A methionine in a loop between helices marks one end of a largely hydrophobic patch on the target, the ATP synthase delta subunit from unclassified Flavobacteriaceae (the sequence may cover just one domain). A 65-residue minibinder was modelled against this patch. All structures here were computed, and every outcome is a prediction drawn from their interfaces, with nothing measured.

Target: MKETRASIRYAKATLAFAEEANSSQAVNDDIKSLMGLIKENLELSEVLENPMLGADRKEALMNAIFPEASEETKKLFSLLAVNNRMELLLLTCDNFMQLYAAQRGEVKVIVTTVIPLTLDLENQVLQEVKKLTDKKVILENKIDSSIIGGYILKIDDKEFDASISSQLKAIKTTLTKKELEV

Starting binder: SRDEREIARLIRMAEAMAAALMRRLPRAPPGSREQRRLIRVILRLMSLLFRLMREYARARRRRRR

Predicted starting complex, target first:
């Protein structure tokens, strides 16, 4: 949480020099590849966090993994290495993608379901989201077996609960109100 | 001691292997099976190095007793 503020500052700085160089999309693409790599290799985060490896060695590792990365992506690696904050790379990249998406009028939508999204359910969710925003949607699926059915949408900091549990609660409230109207 | 010398030798070997693989890594096509394999091995070698450095430190402390 306290590292969130530092990571936001690094992400903003990176976006600023990427925009100055007209390379913000290239940097975002590099960051997407990096985030995918970390998901495949959880040990990378452990290496970046380990103080026994010097910051220059951590930077060299990232440059070796992404030799064709844009100059501004390499500047991000250097910026974190110079400040001895390479452990913040993953969080900084996540913040960069959010800032980049916000600038382009995109919105990240998290849909929470019991099972992985099927094509049919994904289309259904996208149709509902289009009713809530005219922005371009970036959809992310989370699995939560504790919901009975339906789904929960999170758009930015707002949550829309279409689960079966929420629908039953709404029906119960409606029935109670009808009794009072008499 | 003999333990210190053995651990130091293993550290040097692991460092040399990691360095060699680090030189190969940028030439592997992005997203390729070769790249993923090199990354995995390099990260495992770095983890091994961290463990060996701790063992080396322990061996030095035992010698002082």
């Amino acid at each position: 949480m306290k590292e969130t503020r530092a990571s936001i500052r690094y992400a903003k700085a990176t976006l600023a020099f990427a925009e100055e160089a007209n390379s913000s999309q290239a940097v975002n693409d590099d960051i997407k590849s990096l985030m995918g790599l970390i998901k495949e290799n959880l040990e990378l985060s452990e290496v970046l966090e380990n103080p026994m490896l010097g910051a220059d060695r951590k930077e060299a590792l990232m440059n070796a993994i992404f030799p064709e990365a844009s100059e501004e992506t390499k500047k991000l690696f250097s910026l974190l290495a110079v400040n001895n904050r390479m452990e913040l790379l993953l969080l900084t990249c996540d913040n960069f993608m959010q800032l980049y998406a916000a600038q382009r009028g995109e919105v990240k939508v998290i849909v929470t379901t019991v099972i992985p999204l099927t094509l049919d359910l994904e289309n259904q969710v996208l149709q509902e989201v289009k009713k809530l925003t005219d922005k371009k949607v970036i959809l992310e699926n989370k699995i939560d077996s504790s919901i009975i059915g339906g789904y929960i949408l999170k758009i930015d900091d707002k949550e829309f609960d279409a689960s079966i549990s929420s629908q039953l609660k709404a029906i119960k409230t409606t029935l109670t109100k009808k009794e009072l109207e008499v | 001691s003999r333990d210190e010398r053995e651990i130091a030798r293993l550290i040097r070997m692991a460092e040399a292997m990691a360095a060699a693989l680090m030189r190969r890594l940028p030439r592997a096509p992005p997203g390729s099976r070769e790249q993923r394999r090199l990354i995995r091995v390099i990260l495992r070698l770095m983890s091994l190095l961290f463990r060996l450095m701790r063992e080396y430190a322990r061996a030095r402390r035992r010698r002082r007793r």

At the outset, the binder's first helix laid Met22, Leu25 and Pro26 against the target's Ala60, Leu61, Ala64, Ile65 and Pro67. Its second helix ran from Gln35, hydrogen-bonded to the backbone of target Ile65, through Ile39, Leu43 and Met46 to Phe50 and Met53, which both met the loop methionine, target Met52.

## Position 54

The first variant, with glutamate in place of the binder's Arg54, was expected to reduce affinity. Neither side chain made steady contact with the target, so the contacts offered no explanation for the cost of reversing this charge.

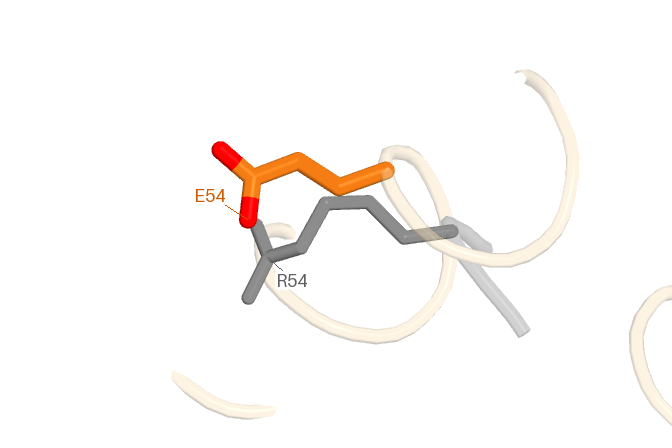
Glutamate in place of Arg54, with the old side chain gray and the new one orange; target residues, blue in these close-ups, are too distant to be drawn here. These views use one predicted model apiece and draw its polar contacts as dashes; the text follows the consensus of the predictions, so the two can differ.

## Position 50

Tyrosine in place of Phe50 made the binder less likely to bind, by the model. Phenylalanine had nestled among the target's Val47, Asn50, Met52 and Leu53, whereas tyrosine kept only Asn50 and Met52. The added hydroxyl may have been hard to accommodate, drawing the ring away from the two aliphatic residues.

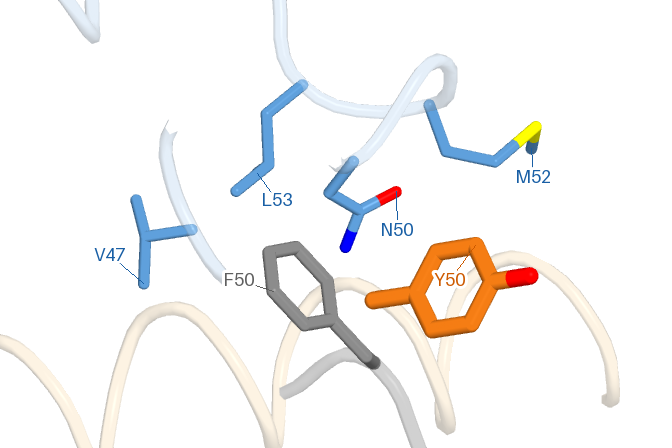
Tyrosine in place of Phe50, with target Val47, Asn50, Met52 and Leu53.

## Position 46

Tyrosine in place of Met46, on the second helix, was expected to enhance affinity, and this became the best design so far. The ring retained target Val47 and exchanged Leu61 for Leu53, while binder Ile39 lost touch with target Leu37. A broad, rigid ring probably covered this hydrophobic surface better than a flexible methionine.

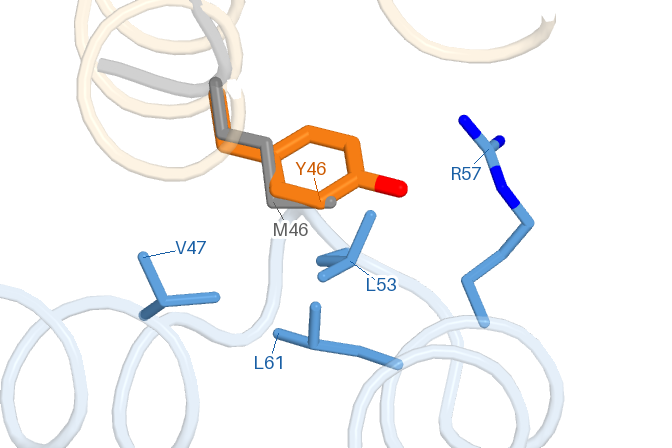
Tyrosine in place of Met46, with target Val47, Leu53, Arg57 and Leu61.

## Position 50

With isoleucine in place of Phe50, predicted affinity fell. The shorter, branched side chain held target Val47 and Asn50 but missed Met52 and Leu53, suggesting that hydrophobicity needed the right reach and shape. Across the interface, binder Met22 and Pro26 also lost packing. New contacts, including a salt bridge from binder Glu15 to target Arg57, did not compensate.

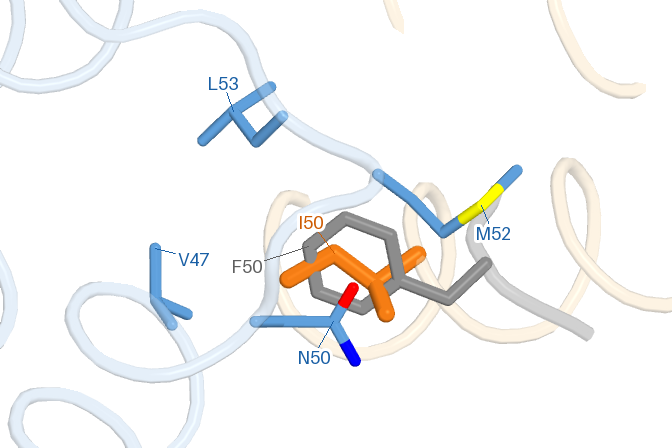
Isoleucine in place of Phe50, with target Val47, Asn50, Met52 and Leu53.

## Positions 25 and 43

A variant with valine in place of Leu25 and lysine in place of Leu43 was far less likely to bind, by the model, which could not place it on the target with confidence. Leu25 had covered target Ala64 and Ile65, and Leu43 had lain among Asn41, Glu43, Leu44 and Val47. Shortening one leucine or putting a charge into the other's partly nonpolar seat could each be costly, but the two were never separated.

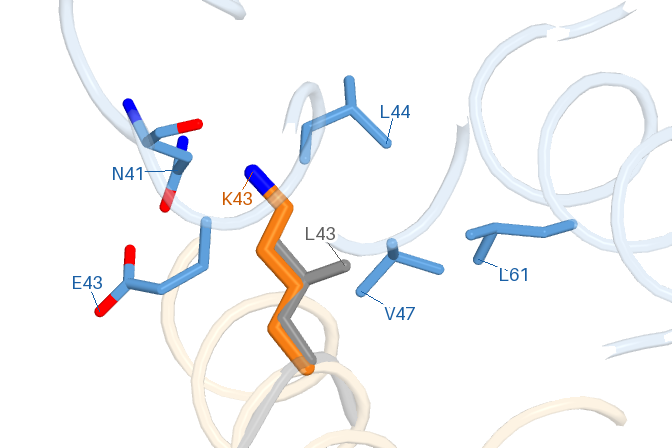
Lysine in place of Leu43, laid onto the earlier design's pose, with target Asn41, Glu43, Leu44, Val47 and Leu61.

## Position 26

Putting tyrosine in place of Pro26, on the first helix, was expected to reduce affinity. It kept target Ala64 and Pro67 and added Asn63, and the bridge from binder Glu15 to target Arg57 appeared. These gains did not explain the result; perhaps proline's compact ring or its backbone constraint mattered more than extra surface.

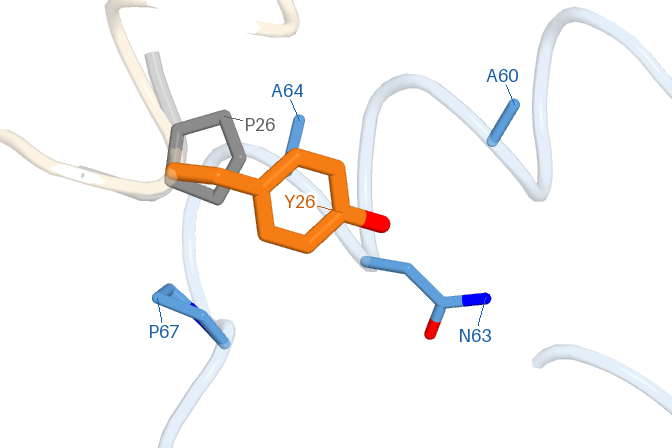
Tyrosine in place of Pro26, with target Ala60, Asn63, Ala64 and Pro67.

## Position 30

Glutamine in place of Pro30 made binding more likely, by the model, and was carried forward alongside Tyr46. In the loop between the binder's helices, proline had only grazed target Glu68; glutamine instead brushed Ile65, Phe66 and Pro67. Such light contacts were a thin explanation, though a less constrained loop may have settled better against the target.

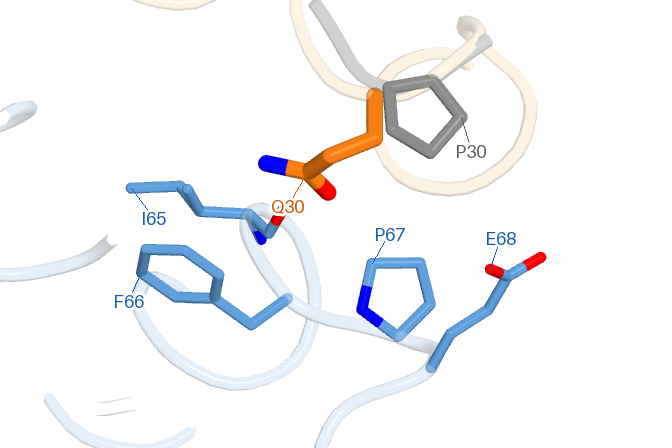
Glutamine in place of Pro30, with target Ile65, Phe66, Pro67 and Glu68.

## Position 22

Predicted affinity was essentially unchanged by isoleucine in place of Met22, so methionine stayed. It had spanned the target's Ala60, Leu61 and Ala64, while isoleucine reached only Leu61. A hydrophobic contact with that leucine was apparently enough at this position on the first helix.

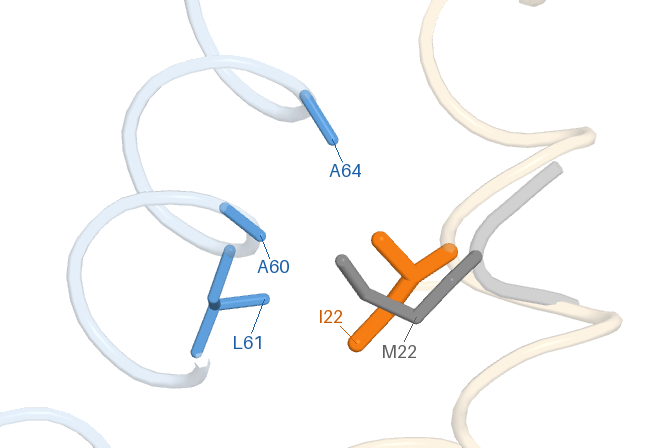
Isoleucine in place of Met22, with target Ala60, Leu61 and Ala64.

## Positions 18 and 65

Together, valine in place of Ala18 and glutamine in place of Arg65 were expected to enhance affinity, and both joined the best design so far. On the first helix, valine just reached target Arg57, where alanine had made no lasting contact. The binder's last residue stayed clear of the target in either form. The extra bulk or the lost positive charge might have helped, but neither substitution was tested alone.

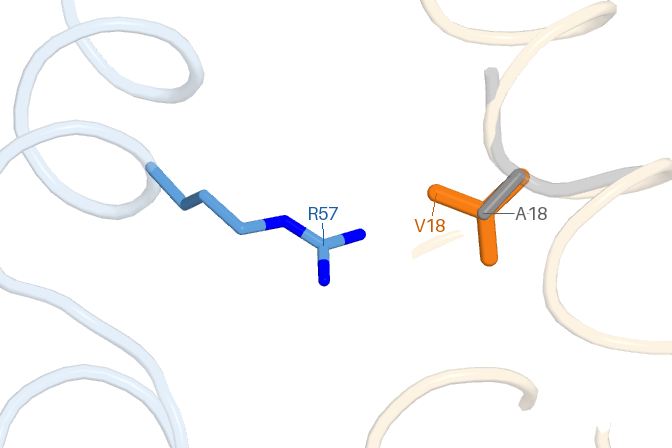
Valine in place of Ala18, with target Arg57.

## Positions 26 and 54

Combining alanine in place of Pro26 with glutamate in place of Arg54 was expected to reduce affinity sharply. Alanine only skimmed target Ala64 and Pro67, against which proline had fitted closely. Binder Arg54 by now rested on target Met52, and glutamate did likewise. The visible loss was thus at position 26, although this variant alone could not apportion the cost.

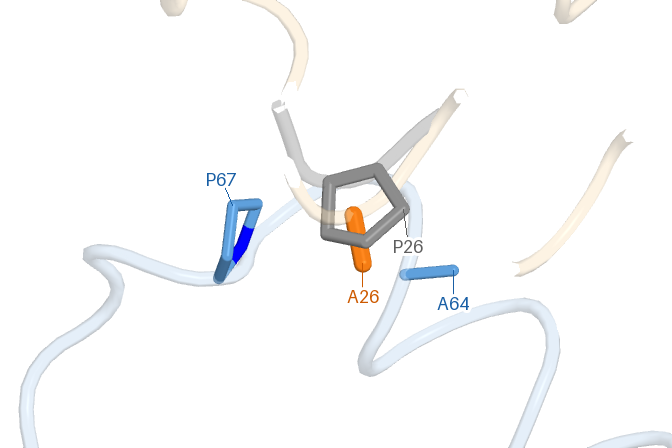
Alanine in place of Pro26, with target Ala64 and Pro67.

## Position 42

Threonine in place of Ile42 left the binder about as likely to bind, by the model, and was not kept. Both side chains made only glancing contact with target Leu61 from the second helix. With so little packing at stake, a smaller, more polar residue probably had little to lose.

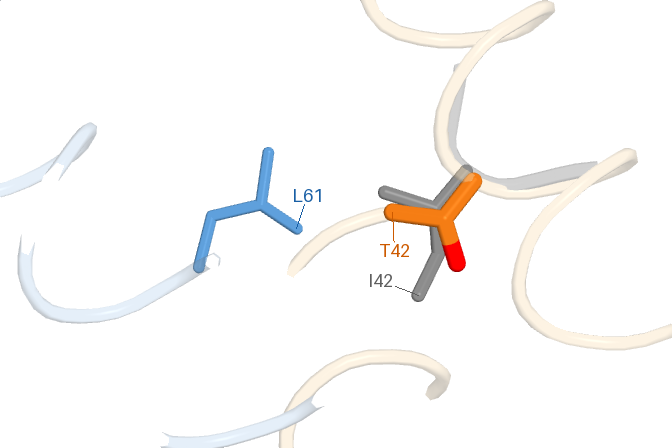
Threonine in place of Ile42, with target Leu61.

## Positions 26 and 50

Alanine in place of Pro26, paired with isoleucine in place of Phe50, made binding much less likely, by the model. Alanine again loosened the fit against target Ala64 and Pro67, and isoleucine gave up Val47 and Leu53. Binder Tyr46 picked up target Leu61, but packing had thinned at both ends of the patch. Isoleucine had already been unfavorable alone, so both substitutions plausibly contributed.

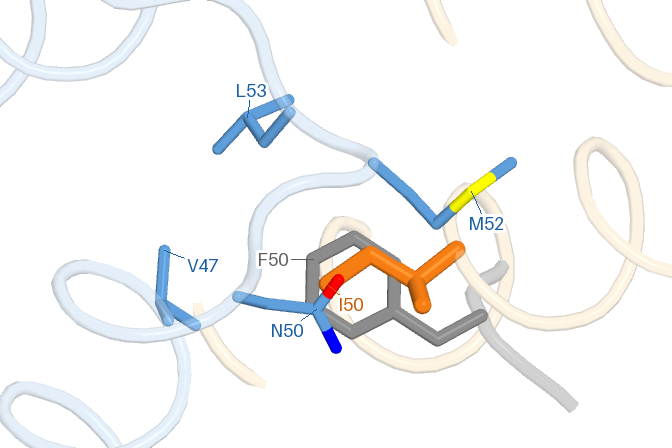
Isoleucine in place of Phe50, with target Val47, Asn50, Met52 and Leu53.

## Position 47

Arginine in place of Ser47 was expected to leave affinity much as it was, and serine was retained. Serine had no regular partner, whereas arginine lay along target Glu43 and formed salt bridges with it and Glu46. Exposed ion pairs often yield little, because they displace water and immobilize long side chains, and that may have applied here.

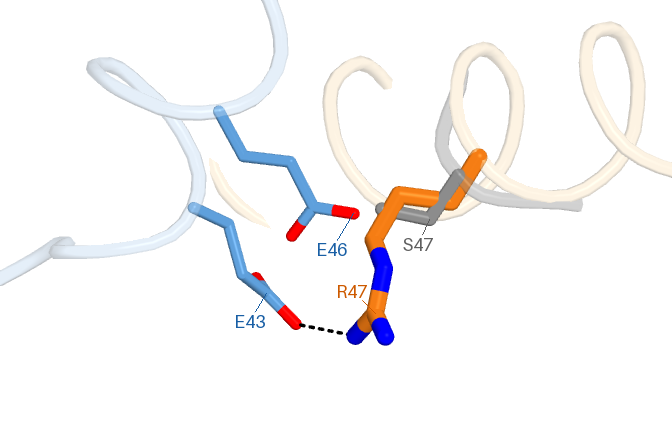
Arginine in place of Ser47, with target Glu43 and Glu46.

## Position 54

Glutamate in place of Arg54, made alone on the best design so far, had no appreciable effect on predicted affinity and was set aside. Either side chain leaned on target Met52. Its cost in the starting design therefore seemed to depend on context, and the large drop when it accompanied Ala26 pointed mainly to the missing proline.

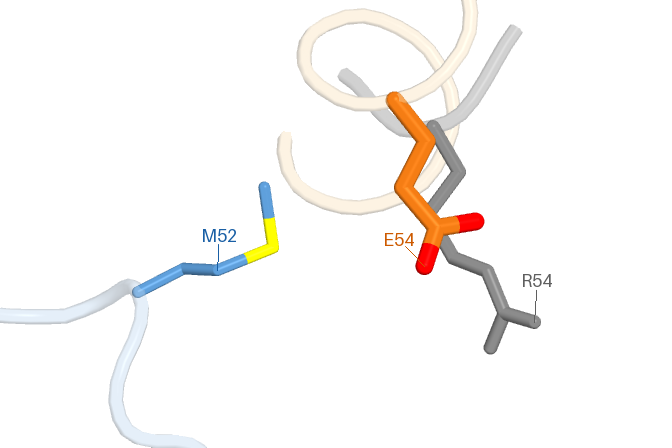
Glutamate in place of Arg54, with target Met52.

## Position 44

By the model, tyrosine in place of Arg44 made binding neither more nor less likely, so arginine remained. Neither residue engaged the target consistently. On this part of the second helix, an aromatic ring apparently had nothing to cover.

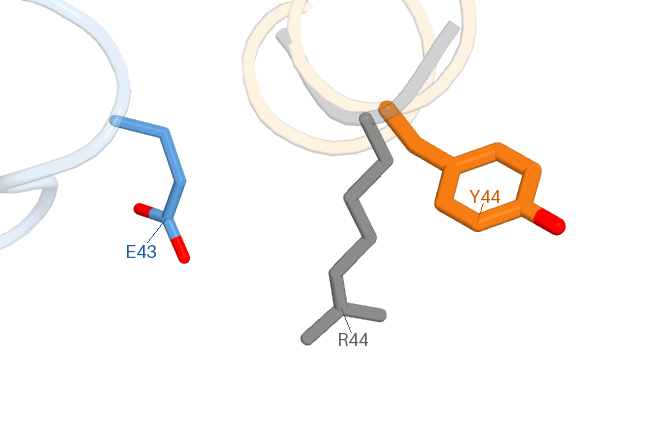
Tyrosine in place of Arg44, with target Glu43.

## Positions 26 and 53

Expected affinity dropped with alanine in place of Pro26 and tyrosine in place of Met53. Tyrosine preserved the contact with target Met52, but alanine sat loosely on Ala64 and Pro67, and binder Leu43 lost target Val47. Every variant lacking Pro26 had fared worse, making its removal the likelier cause, though the effect of Tyr53 alone remained unknown.

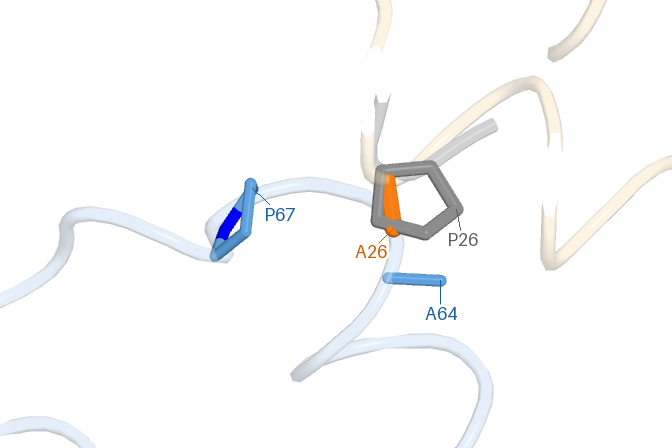
Alanine in place of Pro26, with target Ala64 and Pro67.

## Position 54

Histidine in place of Arg54 was expected to give about the same affinity and was not adopted. It touched target Met52 more lightly than arginine had, while binder Gln30 settled against target Phe66. As with glutamate, this edge position seemed tolerant in the design as it then stood.

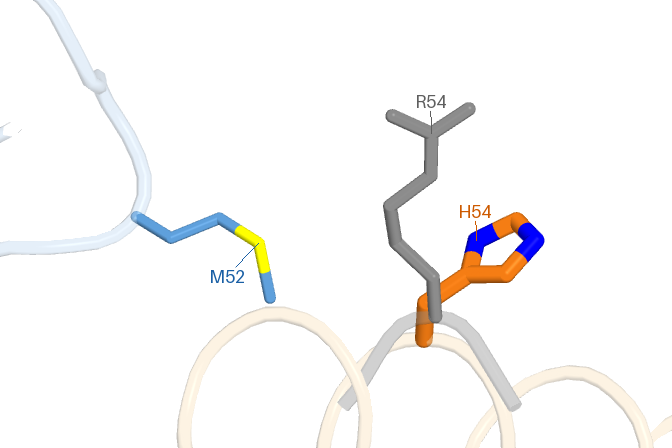
Histidine in place of Arg54, with target Met52.

## What the target wants

The best design overall carried Val18, Gln30, Tyr46 and Gln65. By the model, it was far more likely to bind than the starting design, and its interface was predicted with confidence.

Final binder: SRDEREIARLIRMAEAMVAALMRRLPRAPQGSREQRRLIRVILRLYSLLFRLMREYARARRRRRQ

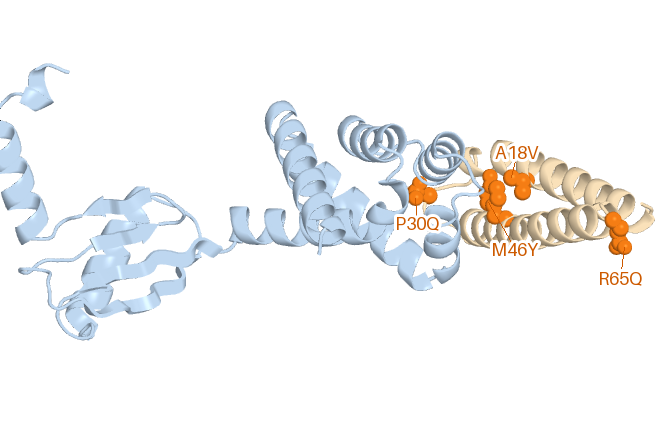
The final complex, with the target pale blue, the binder pale orange and the side chains that differ from the start as orange spheres.

The predictions favored two neighboring aromatic rings on the binder's second helix: tyrosine at 46 over target Val47 and Leu53, and phenylalanine at 50 reaching those residues as well as Asn50 and Met52. At the other end, they favored proline at 26 against target Ala64 and Pro67, with glutamine over proline at loop position 30. Methionine or isoleucine served at 22, against target Leu61. Val18 and Gln65 were supported only as a pair.

Binder Leu25 and Leu43 appeared worth preserving, though they were changed only together. The final interface also included Gln35 bonded to the backbone of target Ile65, Ile39 on target Leu37 and Ile65, Met53 on target Met52, and Glu15 paired with target Arg57; none of these was tested alone.

The predictions argued against tyrosine or isoleucine at 50, tyrosine or alanine at 26, and valine at 25 combined with lysine at 43. Substitutions at the peripheral positions 42, 44, 47 and 54 offered no predicted gain, even with new salt bridges. Above all, the model favored well-fitted nonpolar side chains along the target's hydrophobic patch.